# A nanobody against adenylate kinase

Target, adenylate kinase: MNIVMLGSPGAGKGTYAKILSEKYSIPHISTGDLFRDIVKEDTELGRKVKEILDSGGLQSDDITLEILRKRLEKDDCKKGFILDGYPRNLSQAESLSTVSDIDLVLYFVASESVVLDRLGGRLTCPRCSAIFHMKNIPPKVEGKCDHCGADLYQRPDQMPEAIKKRLALYKEVTAPLIDYYKEKGKIKEISSDPPIKELKKIIGPCTEIIDSKLKEETN

Starting nanobody, numbered sequentially along the chain: QVQLQESGGGLVQAGGSLRLSCAASGGTISTYPMGWFRQAPGKEREFVAASFGRTGITYYADSVRGRFTISRDNAKNTVYLEMNSLKPEDTAVYYCAAASRNVGYRSLEKRAAFWGQGTQVTVSS

Predicted structure:
Amino acid sequence: MNIVMLGSPGAGKGTYAKILSEKYSIPHISTGDLFRDIVKEDTELGRKVKEILDSGGLQSDDITLEILRKRLEKDDCKKGFILDGYPRNLSQAESLSTVSDIDLVLYFVASESVVLDRLGGRLTCPRCSAIFHMKNIPPKVEGKCDHCGADLYQRPDQMPEAIKKRLALYKEVTAPLIDYYKEKGKIKEISSDPPIKELKKIIGPCTEIIDSKLKEETN
Amino acid sequence: QVQLQESGGGLVQAGGSLRLSCAASGGTISTYPMGWFRQAPGKEREFVAASFGRTGITYYADSVRGRFTISRDNAKNTVYLEMNSLKPEDTAVYYCAAASRNVGYRSLEKRAAFWGQGTQVTVSS
């Protein structure tokens, strides 16, 4: 079962990927982890990626696809995988289709109000980098870090207007990718509005879809 | 229905070169995923190379990378495998395959809709 996970900023898909990876015994593959892992290898590709990272450059689509291809050929991907952070656009989706068939795309959608609450309520300690949330993980003393007592702050990129701009851009850039997978009949939309306390309301629909798909594959 | 016919096999000395052709009839293959596979006596059939007509992307088995080149001539409805620096271990029957739908190269052998009959390549030492 080859799964792609898509989701807007603040949708929380990384948490869901971890749980589904453990339940189905298939690897969760993220582009960030993939680059970090490949640079640890003493290989030509690992050295090439390290050189680009050390120079502050961006990895090309060709390098990204080659690294992904090598990762997907490993034995732990024989029963499938969960892919996160790739593809991010139509060109990458078409390239991915030349490596592996995708059985399912889980598209996690959170309403604007939920994203604003999740990202806009975040508080960061400038001294120790601890993360709090005004509502979900509040500091013991209002406005103060629990660990070092420094004044907490809210990042400018997490203000409501900045978040709204990121959401609008995400929708604009991602629309062709969503249409691509819709035309192939692969996409299933999942609401990620339920809070972390009610995680089963998100995971349950995912497992129902995956289990149904697995039954079809075994005939 | 598409039919595939390989040609260009033969006997060649180690270090030599051959070009295999896979000519298609009964339909156009210009947008099809196309692959070359080979089977030595007593061994499982193995992947050699793939070409994706829509994207121009190609893939090669590690054992042939840098020595073999897959290419297309859409005007002739033909796919080629140019084989250079041939080794005795390249001795096999070479098969051309096509998928009639979009499949990744990892699944191309299992999901190919059309196969040629094969052409023998023998590399002597």

All structures and binding effects described here are computed predictions, not experimental measurements.

## CDR2 beside target T98

What does I57Q, in the binder's CDR2, do? The modelled interface improves, and this mutant becomes the working design. Isoleucine rests against target S95, whereas glutamine lies against target T98, which binder T55 now also touches. Binder S107 gains a hydrogen bond to target D101. A polar side chain plausibly suits this hydroxyl-bearing stretch of helix.

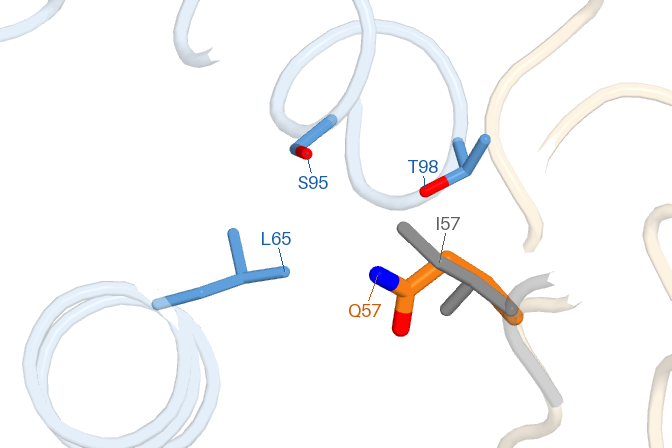
I57Q near target L65, S95 and T98, with the old side chain gray, the new one orange and target residues blue. In every panel, a dashed line is a polar contact in that particular model; the text counts only contacts that most of the models share.

## CDR3 between the target's helices and loop

How does the CDR3 mutant G104H/Y105A/R106K fare? The modelled interface deteriorates sharply, and no reliable binding pose emerges. In the working design, these residues make backbone hydrogen bonds along target S97 to V99, while Y105 bonds to target R69 and E73 and R106 lies against target L72. Their individual shares of the damage cannot be separated.

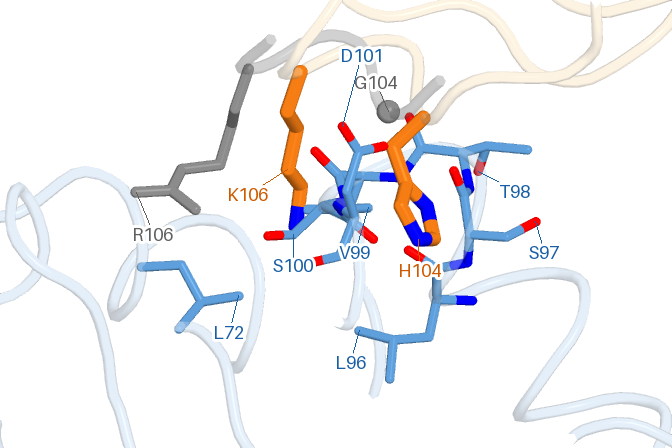
R106K and G104H, overlaid on the earlier pose, near target L72 and L96 to D101.

What about Y105F alone? Again the modelled interface deteriorates severely, leaving the pose uncertain. Phenylalanine keeps the ring but lacks the hydroxyl, which suggests that tyrosine's hydrogen bonds to target R69 and E73 are central.

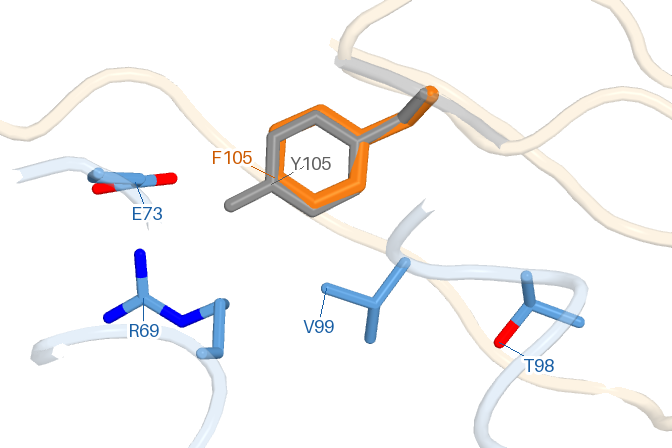
Y105F beside target R69, E73, T98 and V99.

Does R111K, also in CDR3, make a difference? The modelled interface holds about level, and the swap is not kept. Lysine forms the same salt bridge to target D101 as arginine, although binder Q57 slips off target T98. Either positive side chain appears to serve.

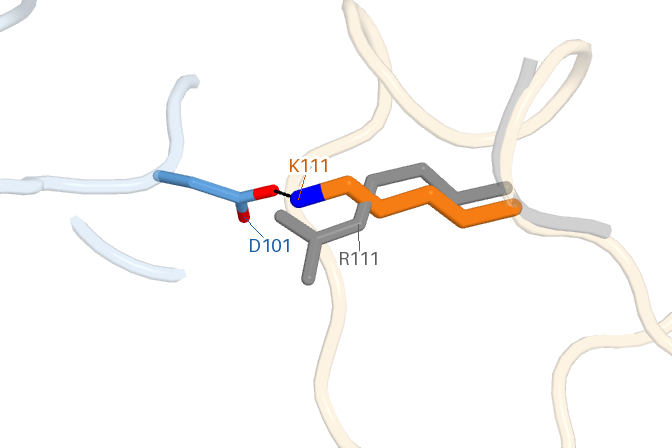
R111K beside target D101.

## CDR2 and its CDR3 partners

What follows from Y59G in CDR2? The modelled interface deteriorates greatly, with no dependable pose. Tyrosine lies against target R69, T98 and V99 and hydrogen-bonds to T98. Glycine has no side chain to do either job, and it may also loosen the binder's backbone.

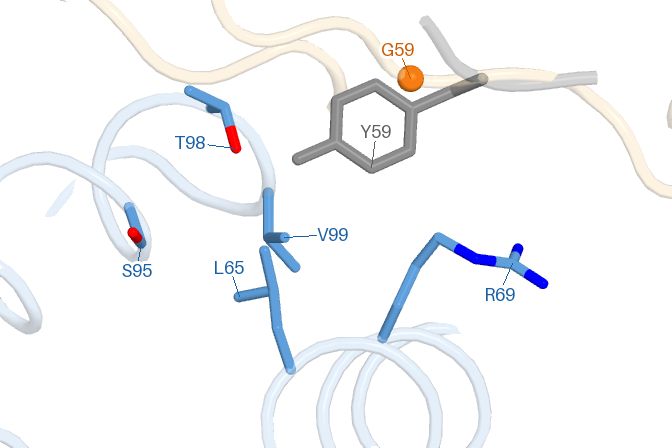
Y59G near target L65, R69, S95, T98 and V99.

How does F52L/Y59L/Y105R compare? The modelled interface deteriorates heavily, and the binder cannot be placed with confidence. The mutant removes aromatic rings around target T98, including that of F52, which rests on it. Leucine cannot supply Y59's hydrogen bond, and arginine at 105 could repel target R69, but neither effect is isolated.

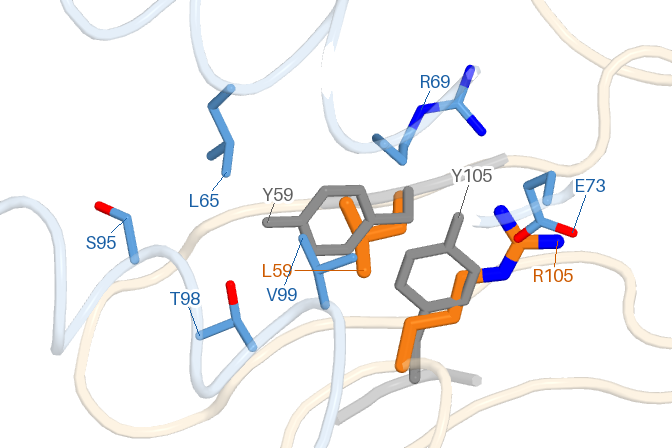
Y105R and Y59L, overlaid on the earlier pose, near target L65, R69, E73, S95, T98 and V99.

What happens with R54S in CDR2? The modelled interface deteriorates, so arginine stays. It only grazes target E94 and S97, but serine makes no lasting contact at all, and binder Q57 loses its contact with target T98. Attraction between the long, positive side chain and E94 may matter more than the light touch implies.

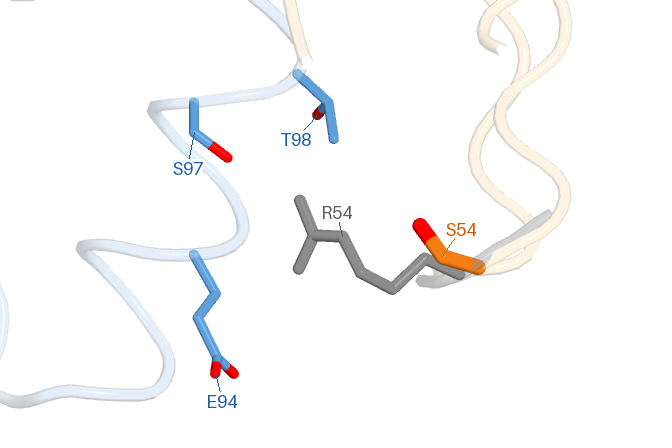
R54S near target E94, S97 and T98.

Where does F52N/Y59R/R106H lead? The modelled interface deteriorates steeply, and no trustworthy pose remains. The F52 and Y59 rings no longer cover target T98, and arginine at 59 would bring positive charge toward target R69. Histidine also replaces the arginine that reaches target L72 and S100. Any of these could contribute.

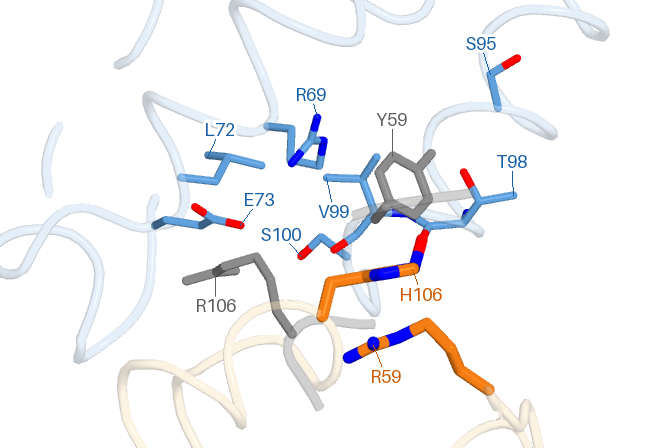
R106H and Y59R near target R69, L72, E73, S95 and T98 to S100.

And R54N/Y105N/R111Y? Here the modelled interface deteriorates drastically, without a credible pose. The binder gives up positive charges near target E94 and D101, along with the tyrosine that links target R69 and E73. This mutant cannot tell those losses apart.

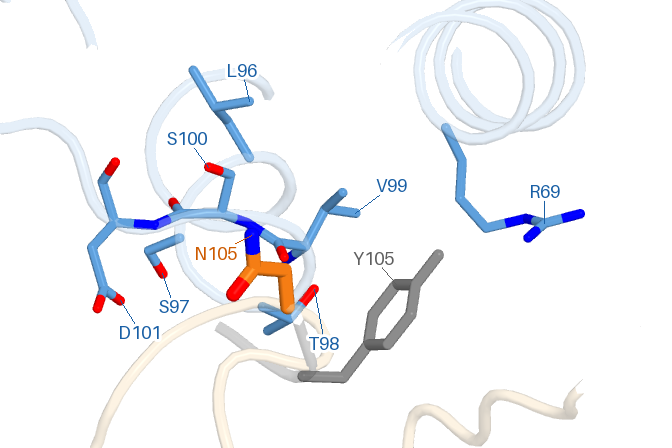
Y105N, overlaid on the earlier pose, near target R69 and L96 to D101.

## Along the CDR3 loop

What is the effect of R106L? The modelled interface improves, and the swap joins Q57 in the working design. Arginine hydrogen-bonds to target S100 and the backbone of target L72. Leucine gives up those bonds but keeps the packing on L72 and V99 and the backbone bond to V99, and adds contact with target E73. A compact hydrophobic side chain probably suits these nonpolar neighbours and avoids the cost of shielding a charge from water.

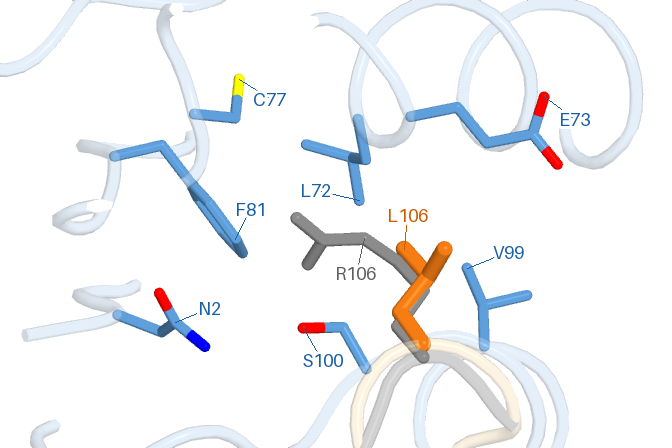
R106L near target L72, E73, V99 and S100.

How does the binder respond to S100R/G104P/S107K? The modelled interface improves, and all three swaps are carried forward. Binder position 100 has no stable target contact before or after. Proline at 104 trades glycine's backbone hydrogen bonds to target S97 and D101 for packing on target V99, S100 and D101. K107 turns serine's hydrogen bond with D101 into a salt bridge.

Elsewhere, binder T55 meets target E94, while Q57 reaches target L65 and hydrogen-bonds to target S95. Binder Y105 loses its packing on target E73 and V99 and its backbone bond to V99. This mutant alone cannot assign the credit.

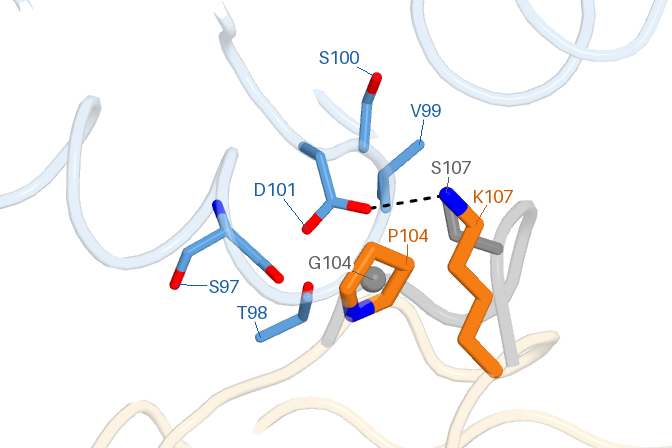
G104P and S107K beside target S97 to D101.

What if P104G restores the glycine? The modelled interface deteriorates markedly, so proline stays. The backbone bonds to target S97 and D101 return, but the proline's packing is gone. Binder Q57 shifts from target L65 and S95 to T98, and binder N102 loses a bond to the backbone of target E94. With R100 and K107 present, proline clearly matters, perhaps by stiffening the loop as well as filling space.

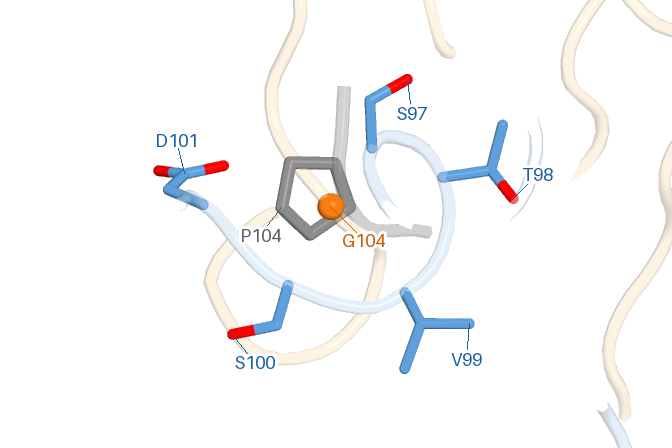
P104G beside target S97 to D101.

What does N102H bring? The modelled interface deteriorates, and the swap is dropped. Histidine keeps the hydrogen bond to target S97 and packs against it, but loses asparagine's bond to the backbone of target E94. The smaller amide seems better shaped to reach both partners.

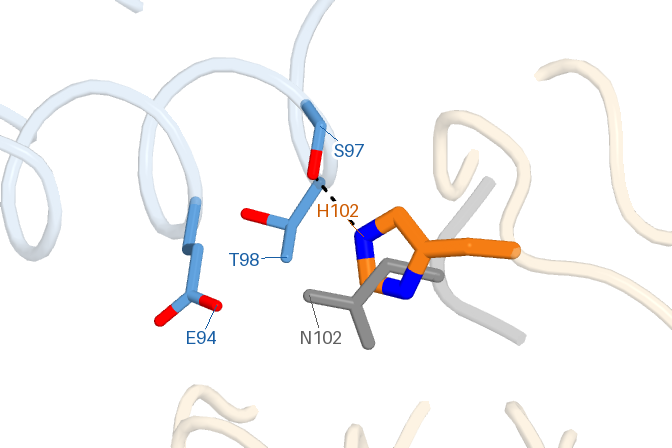
N102H near target E94, S97 and T98.

How does Y105N do on its own? The modelled interface deteriorates badly, and the pose becomes unreliable. Asparagine can form hydrogen bonds, but it is probably too short to reach target R69 and E73 as tyrosine does, and it has no ring to lay against R69.

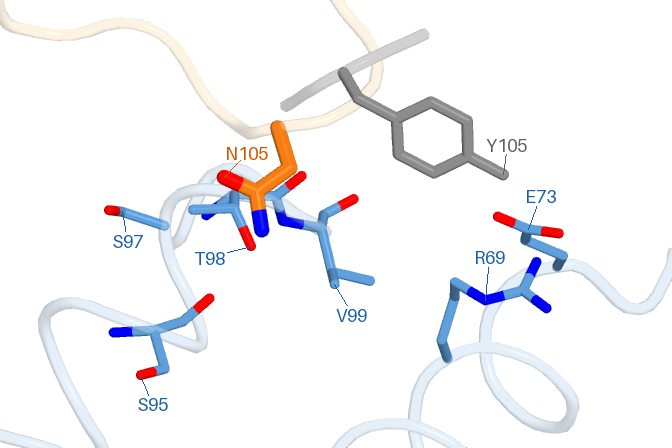
Y105N, overlaid on the earlier pose, near target R69, E73, S95 and S97 to V99.

And Y105K? The modelled interface deteriorates by a wide margin, again with no convincing pose. Lysine is long and could pair with target E73, but it is flexible and would approach the like charge of target R69. Together with the phenylalanine and asparagine mutants, this suggests that the position needs both a ring and a hydroxyl.

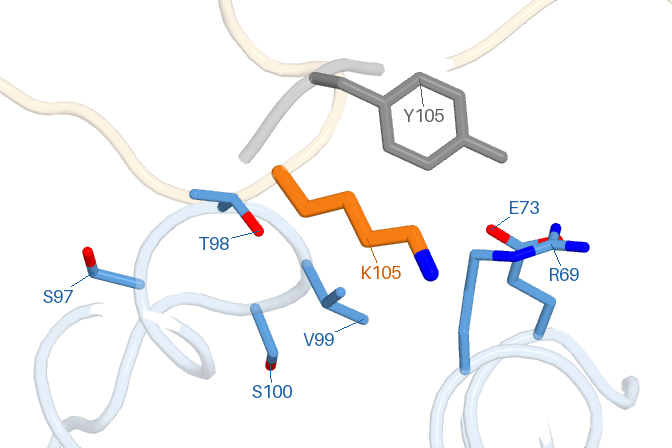
Y105K, overlaid on the earlier pose, near target R69, E73 and S97 to S100.

## The whole interface

The best design carries I57Q/S100R/G104P/R106L/S107K. Its modelled interface is confidently placed and greatly improved over the start.

Final sequence: QVQLQESGGGLVQAGGSLRLSCAASGGTISTYPMGWFRQAPGKEREFVAASFGRTGQTYYADSVRGRFTISRDNAKNTVYLEMNSLKPEDTAVYYCAAARRNVPYLKLEKRAAFWGQGTQVTVSS

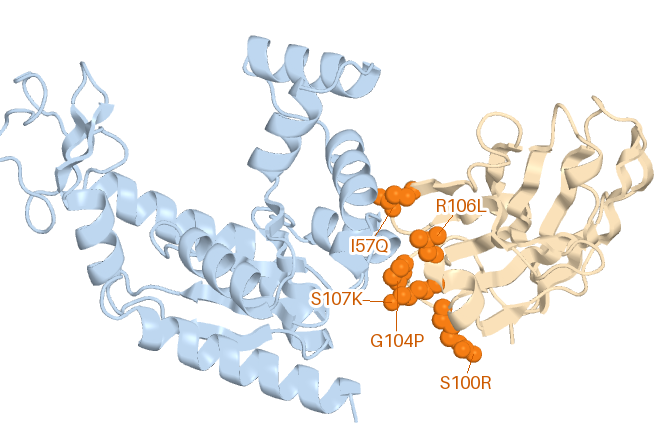
The final complex, with the target pale blue, the binder pale orange and side chains that differ from the start as orange spheres.

The predictions favor an aromatic core on the target's helices. Binder Y105 bonds to target R69 and E73, and Y59 covers target R69, T98 and V99. F52 also rests on T98, though it is never changed alone.

Around that core, they favor proline at binder position 104 against target V99 to D101, and leucine at 106, whose final contact is target E73. Amides suit binder positions 57 and 102, with Q57 bonding to target S95 and N102 to target E94 and S97. Positive side chains meet the target's acids: R54 ends in a salt bridge with E94, while K107 and R111 pair with D101. Lysine does about as well at 111, and the separate value of K107 and of binder R100 is untested.

The swaps to avoid, by these predictions, are those that remove Y105's hydroxyl or ring, strip Y59 of its side chain, shorten R54 to serine, put histidine at 102 or return P104 to glycine.